The target is an ArsR family DNA-binding transcriptional regulator from Rhodobacterales.

Target sequence: MTTRIDTAPEDTETDAVFAALAHTSRRRMLDHVRDTPGITVGALAAKFDTSRITVLNHLSVLTDAGLILSEKDGRTRKLFLNAAPMHAIQRRWIDAYGAYWAEQTLTLKDLAEAAFYSSNKDQTS

Starting nanobody, numbered sequentially along its chain: QVQLVESGGGVVQTGDSLMLSCTVSGHDFDDYRLGWFRQTPRKQREFVAAITSILRRTIYGNSVKGRFTVSRDNAKNMVYLRMNSLKPEDTAVYFCAVIIGVGFDFDENDPEYYWGQGTQVTVSS

Folding the sequences together gives this model.
């Protein structure tokens, strides 16, 4: 049984990731969390010109999609990027795209070789 | 400021179905986690059901799982609770809420949530 190296996540989880990424503020929140692992919810909220509640709702979308992990530390929450959902998307479409190109190249090679042998056989006859 | 208005409560008989509705004001409805809680005079407020923003994932309290369904209509800024197979134990004031926070530890008394005023559901024998 082949290892599931190119296995994609469940479609429901994949839909959540794309929907979560389809918002400018949420992508900026991901950038901040990537750049400052362990950033608190309060520190992250201070970087945006919207209400604290709006930021918390965006963060809940990101955590629900599995893109951000939160860790409660006393009276604060620390935020960390979860790369696994994005890695699954990369494997499914970006890595598979490379495999698709490699297969197309081998197919063209096989067709060219078959045509060469057929042509030589006809001529020697 | 966010306002929530519940409707659809009433008196029904054991085994009946009832649908509660909640209208939520504001421009950010699509990003909200939304939930239903209930309270009797003898008990603290109890979590009933929640629905997340993007994929509308649903979470249910153990006492209502399989009987109640939470849903949302983002075009109308509404969240619903369909209650089937009602029992006398379901008699309570039902509150809808905007659930603030990034965890799934739904705090029944969190003052940061936006709370509705509640609607009475009475299930008679």
């Amino acid at each position: 049984m082949t290892t599931r190296i190119d296995t994609a996540p469940e479609d429901t989880e994949t839909d959540a990731v794309f929907a979560a990424l389809a918002h400018t503020s949420r992508r900026r929140m991901l950038d901040h969390v990537r750049d400052t692992p362990g950033i608190t919810v309060g520190a992250l909220a201070a970087k945006f010109d919207t209400s604290r509640i709006t930021v918390l709702n965006h963060l809940s979308v990101l955590t629900d999609a599995g893109l951000i992990l939160s860790e409660k530390d006393g009276r604060t929450r620390k935020l960390f990027l979860n790369a696994a959902p994005m890695h699954a998307i990369q494997r499914r479409w970006i890595d598979a795209y490379g495999a698709y190109w490699a297969e197309q190249t081998l197919t063209l090679k096989d067709l060219a070789e078959a045509a060469f042998y057929s042509s030589n056989k006809d001529q020697t006859s | 400021q966010v306002q929530l208005v519940e409707s659809g409560g009433g008196v029904v008989q054991t085994g009946d179905s009832l649908m509660l509705s909640c209208t939520v004001s504001g421009h950010d409805f699509d990003d909200y986690r939304l939930g239903w809680f209930r309270q009797t005079p003898r008990k603290q407020r109890e979590f009933v059901a929640a629905i997340t923003s993007i994929l509308r994932r649903t979470i249910y309290g153990n006492s209502v799982k399989g009987r109640f369904t939470v849903s949302r209509d983002n075009a109308k800024n509404m969240v619903y609770l369909r209650m089937n197979s009602l029992k006398p134990e379901d008699t309570a004031v039902y509150f809808c809420a905007v659930i603030i926070g990034v965890g799934f530890d739904f705090d029944e008394n969190d003052p940061e949530y936006y709370w509705g005023q509640g609607t009475q559901v009475t299930v008679s024998s």

All structures and binding effects described here are predicted by computation rather than measured in a laboratory.

## Design 1: I99E/E112Q

Problem: What does I99E/E112Q do in the binder's CDR3 loop?

Solution: The pair is predicted to impair binding, so the starting design remains the incumbent. Binder E112 forms a salt bridge with target R52, which neutral glutamine cannot reproduce, while I99 only grazes target N57. The variant cannot be placed reliably, leaving the blame uncertain.

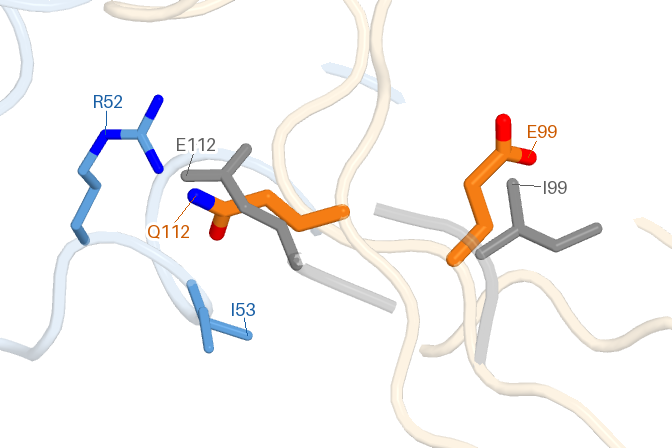
I99E/E112Q is overlaid on the earlier pose, with old side chains gray, new ones orange, and target R52 and I53 blue. Dashes in these pictures mark polar contacts in a single prediction; the discussion ignores those that don't recur across predictions.

## Design 2: D31S

Problem: Does D31S in CDR1 make a difference?

Solution: It is predicted to be harmless but brings no gain and is not kept. Aspartate only brushes target N57, H58 and V61, and serine brushes N57, so little seems to be at stake in this pose.

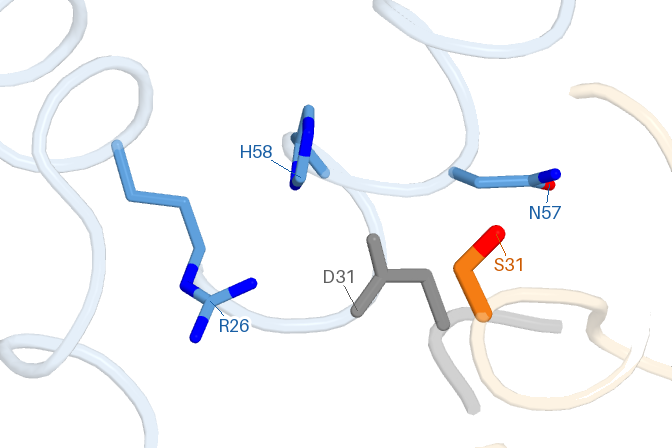
D31S is shown with target R26, N57 and H58.

## Design 3: Y114W

Problem: How does a larger CDR3 aromatic, Y114W, fare?

Solution: The calculation favors it, and it becomes the incumbent. Both rings rest on target I53, but tryptophan may cover this hydrophobic helix residue better. Elsewhere, binder I54 picks up target A16, while F104 leaves target D64.

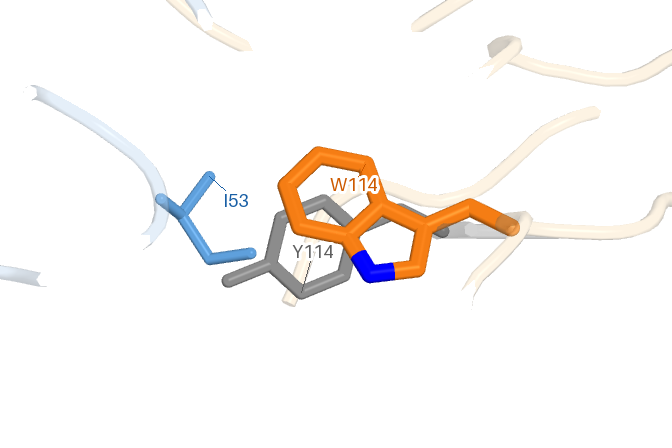
Y114W is shown with target I53.

## Design 4: R33I

Problem: What happens when R33I removes a CDR1 charge?

Solution: The swap is predicted to be harmful and is dropped. Isoleucine still meets target S60 and adds a backbone hydrogen bond to target N57. However, binder T52 and I54 lose packing against target D64 and A20, respectively. That disturbance may outweigh a new salt bridge from binder R57 to D64.

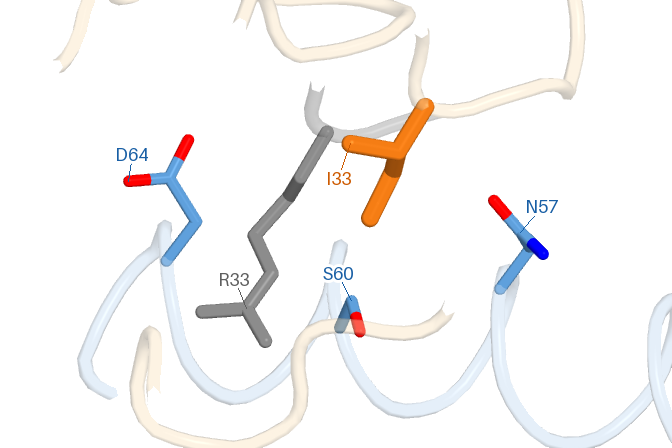
R33I appears with target N57, S60 and D64.

## Design 5: I54V/E112D

Problem: What comes of shortening two side chains with I54V/E112D?

Solution: The pair is predicted to improve binding and is kept. In CDR2, valine retains target A16, trades A20 and V61 for D64 and A65, and adds a backbone hydrogen bond to D64. Binder D112 preserves the salt bridge to target R52. Neither swap can be credited alone.

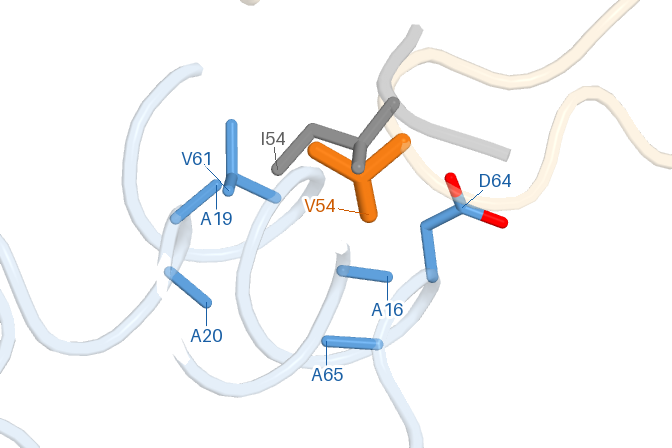
I54V is shown with target A16, A19, A20, V61, D64 and A65.

## Design 6: G103S

Problem: How does CDR3 respond to G103S?

Solution: The calculation disfavors it, so glycine stays. Serine only skims target R77, where glycine skims S70 too. The binder shifts, losing Y32's packing on target N57 and the hydrogen bonds from T52 and V54 to target D64. This version of the loop may rely on glycine's flexibility.

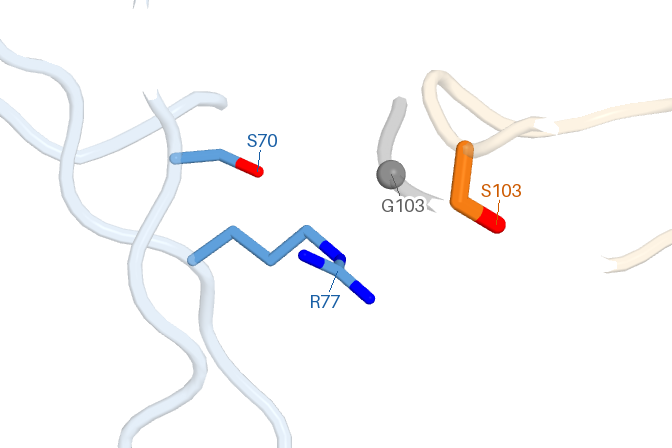
G103S appears with target S70 and R77.

## Design 7: T52A/V102T

Problem: What follows from T52A/V102T, spanning CDR2 and CDR3?

Solution: It is predicted to be very harmful and is discarded. In the incumbent, T52 hydrogen-bonds to target D64, and V102 nestles against target L59, T63 and R77. Alanine removes a hydroxyl, while threonine puts one into a largely nonpolar contact. Either could hurt, but no dependable pose emerges to check.

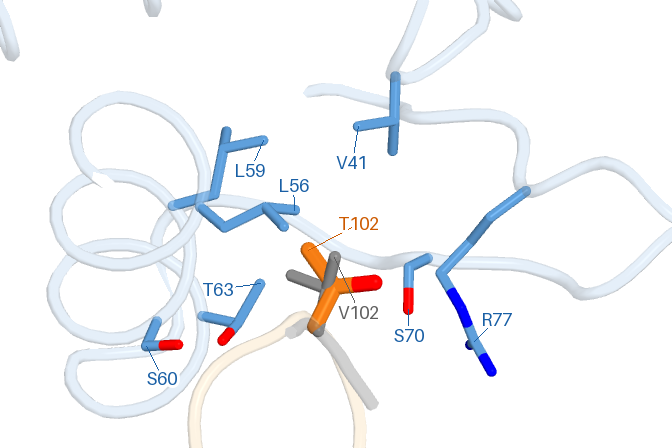
V102T is shown among target residues including L59, T63 and R77.

## Design 8: I100P

Problem: What does I100P do to CDR3?

Solution: Proline is predicted to be helpful and joins the incumbent. It keeps isoleucine's contacts with target I53 and L56 and adds N57. Neighboring binder G101 gains backbone hydrogen bonds to target L56 and S60, although binder R33 leaves S60. Proline's ring may hold the loop in a shape that suits this helix.

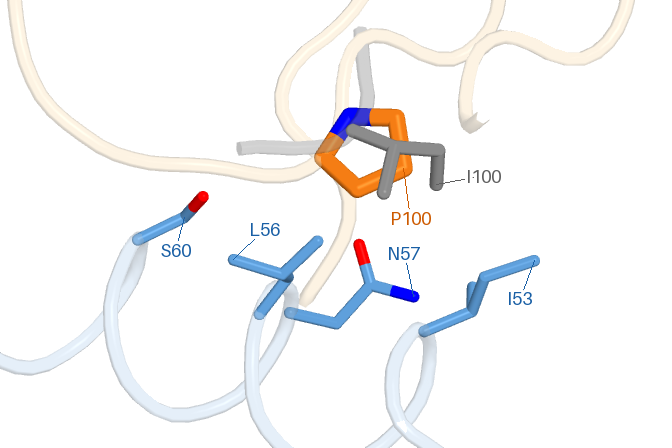
I100P appears with target I53, L56, N57 and S60.

## Design 9: G101I

Problem: What is the effect of G101I next door?

Solution: It is strongly disfavored by the calculation and is dropped. Both of glycine's backbone hydrogen bonds vanish, and isoleucine hardly reaches target S60. Binder R57 also loses its salt bridge to target D64. A bulky side chain probably keeps the backbone from approaching the helix.

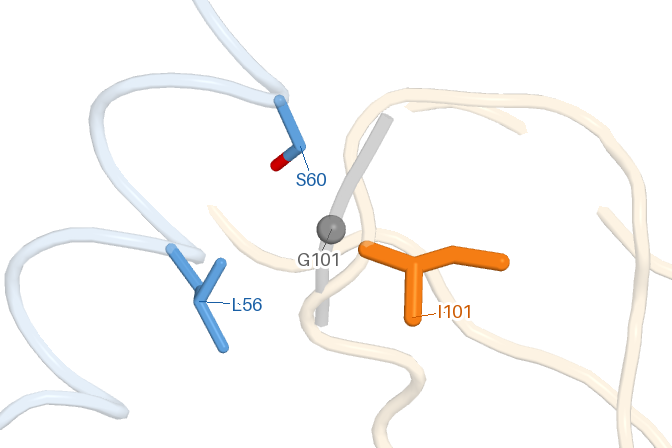
G101I is shown with target L56 and S60.

## Design 10: F104Y

Problem: Does adding a hydroxyl to CDR3 with F104Y matter?

Solution: The predicted effect is neutral, and the incumbent stands. Either ring makes only glancing contact with target R77. Binder G101 loses its backbone bond to target L56 at no apparent cost.

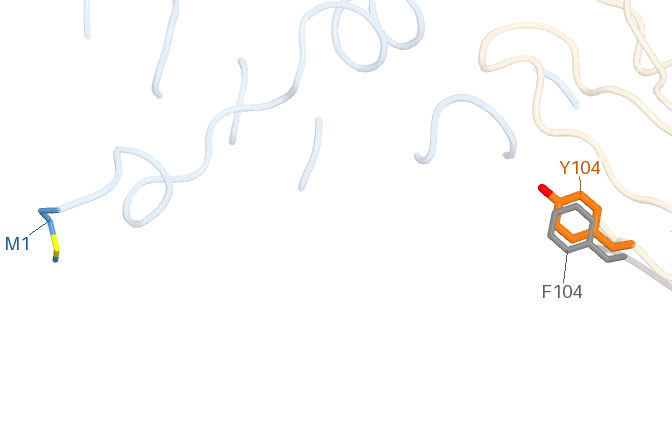
F104Y appears with target M1.

## Design 11: L55G/G103S

Problem: How does the combination L55G/G103S fare?

Solution: It is predicted to improve binding, and both swaps are kept. Glycine gives up leucine's packing on target T12, E13, A16 and D64, while S103 settles against target R77. Target D64 exchanges polar bonds with binder T52, V54, L55 and R57 for a salt bridge with R33 and a hydrogen bond with S53. Binder V102 also reaches target V41.

G103S alone is disfavored in an earlier incumbent, so context seems to matter. Trimming CDR2 may let the loops reseat, though L55G is not tested separately.

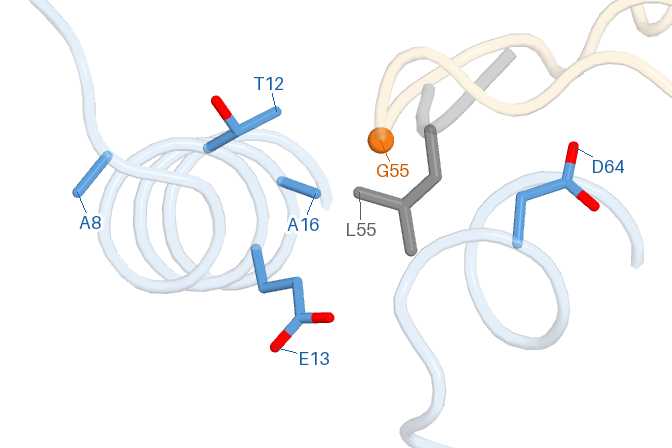
L55G is shown with target A8, T12, E13, A16 and D64.

## Design 12: Y32I/V98N

Problem: What does Y32I/V98N do across CDR1 and CDR3?

Solution: The pair is predicted to impair binding and is set aside. Isoleucine, like tyrosine, leans on target N57, and binder position 98 stays at the fringe. Binder R33 even gains packing against target S60 and D64, so the contacts do not explain the result.

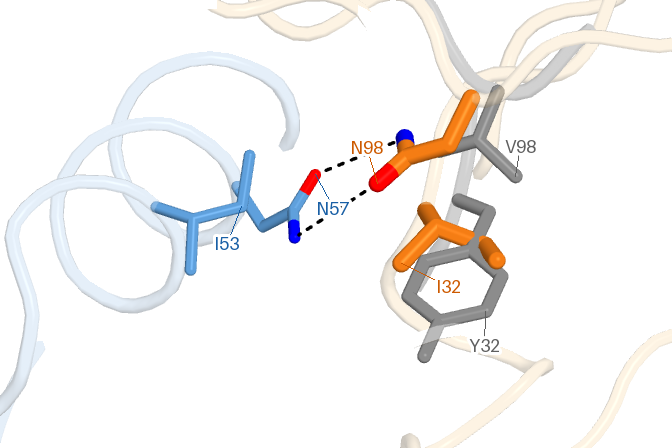
Y32I/V98N appears with target I53 and N57.

## Design 13: R56G/F104Y

Problem: What happens with R56G/F104Y, in CDR2 and CDR3?

Solution: The calculation favors the pair, making it the incumbent. Binder F104 rests on target T63, whereas tyrosine hydrogen-bonds to target D64, plausibly through its hydroxyl. Binder position 56 has no lasting target contact either way, but glycine could act through loop shape or charge, so the credit is unresolved.

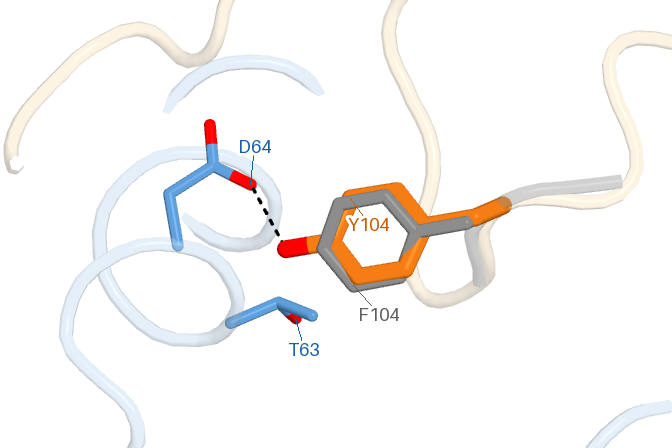
F104Y is shown with target T63 and D64.

## Design 14: S53D/V102A

Problem: How does the interface take S53D/V102A?

Solution: Predicted binding is greatly impaired, and neither swap is kept. Binder S53 hydrogen-bonds to target D64, whereas aspartate sets one negative charge beside another. Alanine keeps a backbone bond to target S70 but loses valine's packing on V41, L59, S70, R77 and L79. Repulsion and lost packing may both contribute.

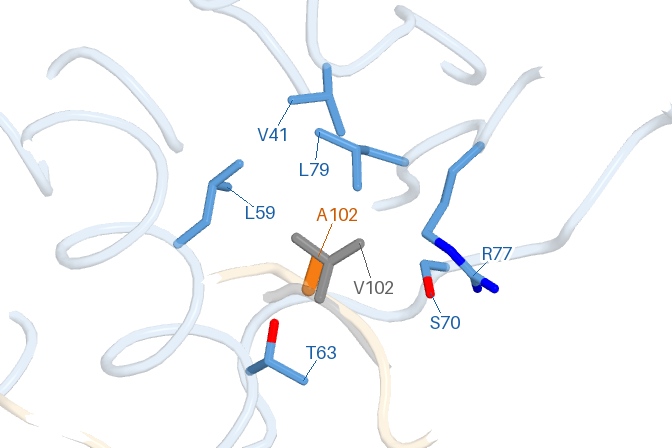
V102A appears with target V41, L59, T63, S70, R77 and L79.

## Design 15: R57K/S103T

Problem: Do the conservative swaps R57K/S103T change anything?

Solution: Together they are predicted to be harmless, without displacing the incumbent. Lysine lacks arginine's hydrogen bond to the backbone of target D64. Threonine meets target R77 as serine does, while binder V102 loses that contact. These details appear to have some slack.

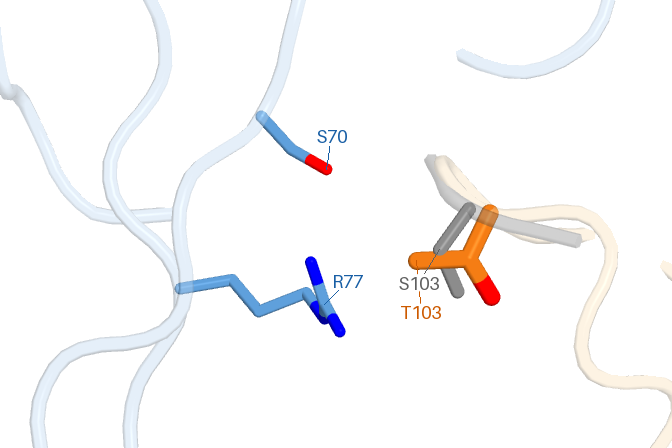
S103T is shown with target S70 and R77.

## Design 16: Y32S/T52Y

Problem: What if Y32S/T52Y removes a ring from CDR1 and adds one to CDR2?

Solution: The calculation strongly disfavors this, and the incumbent stays. Serine loses most of the contact with target N57, while Y52 still lies against target D64. Despite new contacts elsewhere, binder D31 loses its salt bridge to target R26, and V54 and P100 leave target A65 and L56, respectively. Either swap might unsettle the fit.

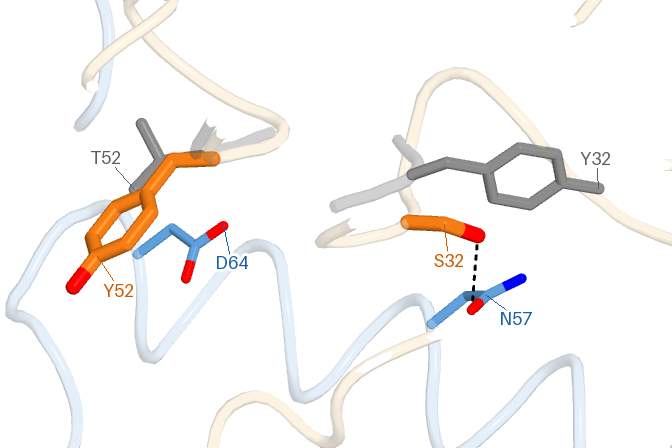
Y32S/T52Y appears with target N57 and D64.

## Design 17: T52I

Problem: What does T52I do on its own?

Solution: It is predicted to be harmful and is not adopted. Isoleucine still touches target D64, but binder S53 loses its hydrogen bonds there, and V54 slips off target V61. Threonine's modest size and polarity may help position its neighbors.

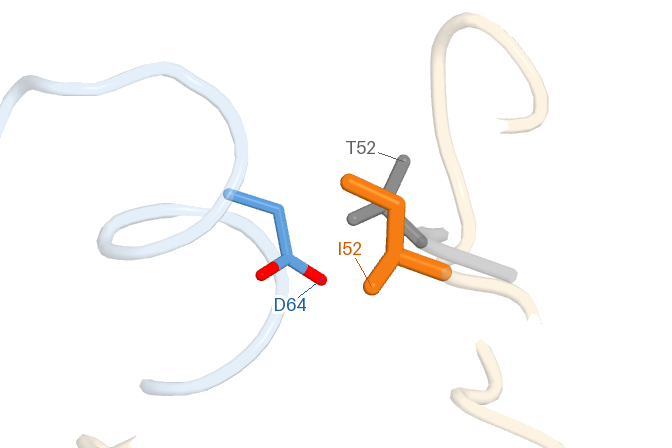
T52I is shown with target D64.

## The final design

The best design carries I54V/L55G/R56G/I100P/G103S/Y104 in its central loop segments, the last from F104Y, together with E112D/Y114W. It is predicted to bind far better than the start.

Final sequence: QVQLVESGGGVVQTGDSLMLSCTVSGHDFDDYRLGWFRQTPRKQREFVAAITSVGGRTIYGNSVKGRFTVSRDNAKNMVYLRMNSLKPEDTAVYFCAVIPGVSYDFDENDPDYWWGQGTQVTVSS

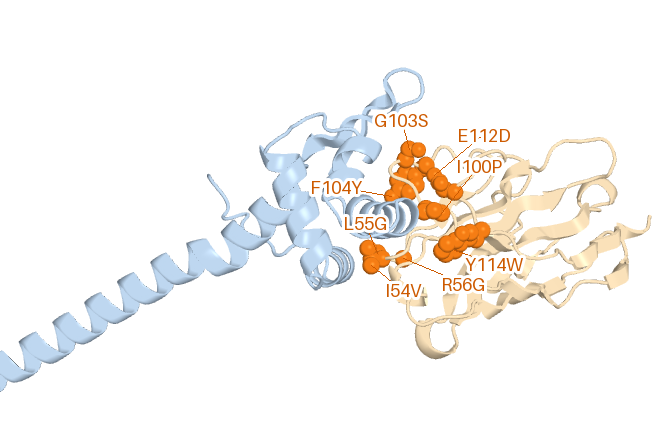
The final complex shows the target in pale blue, the binder in pale orange, and changed side chains as orange spheres.

The predictions favor polar partners around target D64: a positive charge at binder R33 and hydroxyls at S53 and Y104, with compact T52 and V54 packing alongside. Along the target helix bearing I53, L56, N57 and S60, they favor binder W114, a rigid P100 and an unobstructed G101, with aromatic Y32 retained. Hydrophobic binder V102 fills the patch around target V41, L59 and L79, while acidic D31, D105 and D112 pair with target R26, R77 and R52, respectively.

The calculation disfavors isoleucine at binder positions 33, 52 and especially 101. With less certainty, because the swaps come in pairs, it also argues against placing an acid beside target D64, making binder position 102 smaller or polar, removing the ring at 32, or neutralizing 112.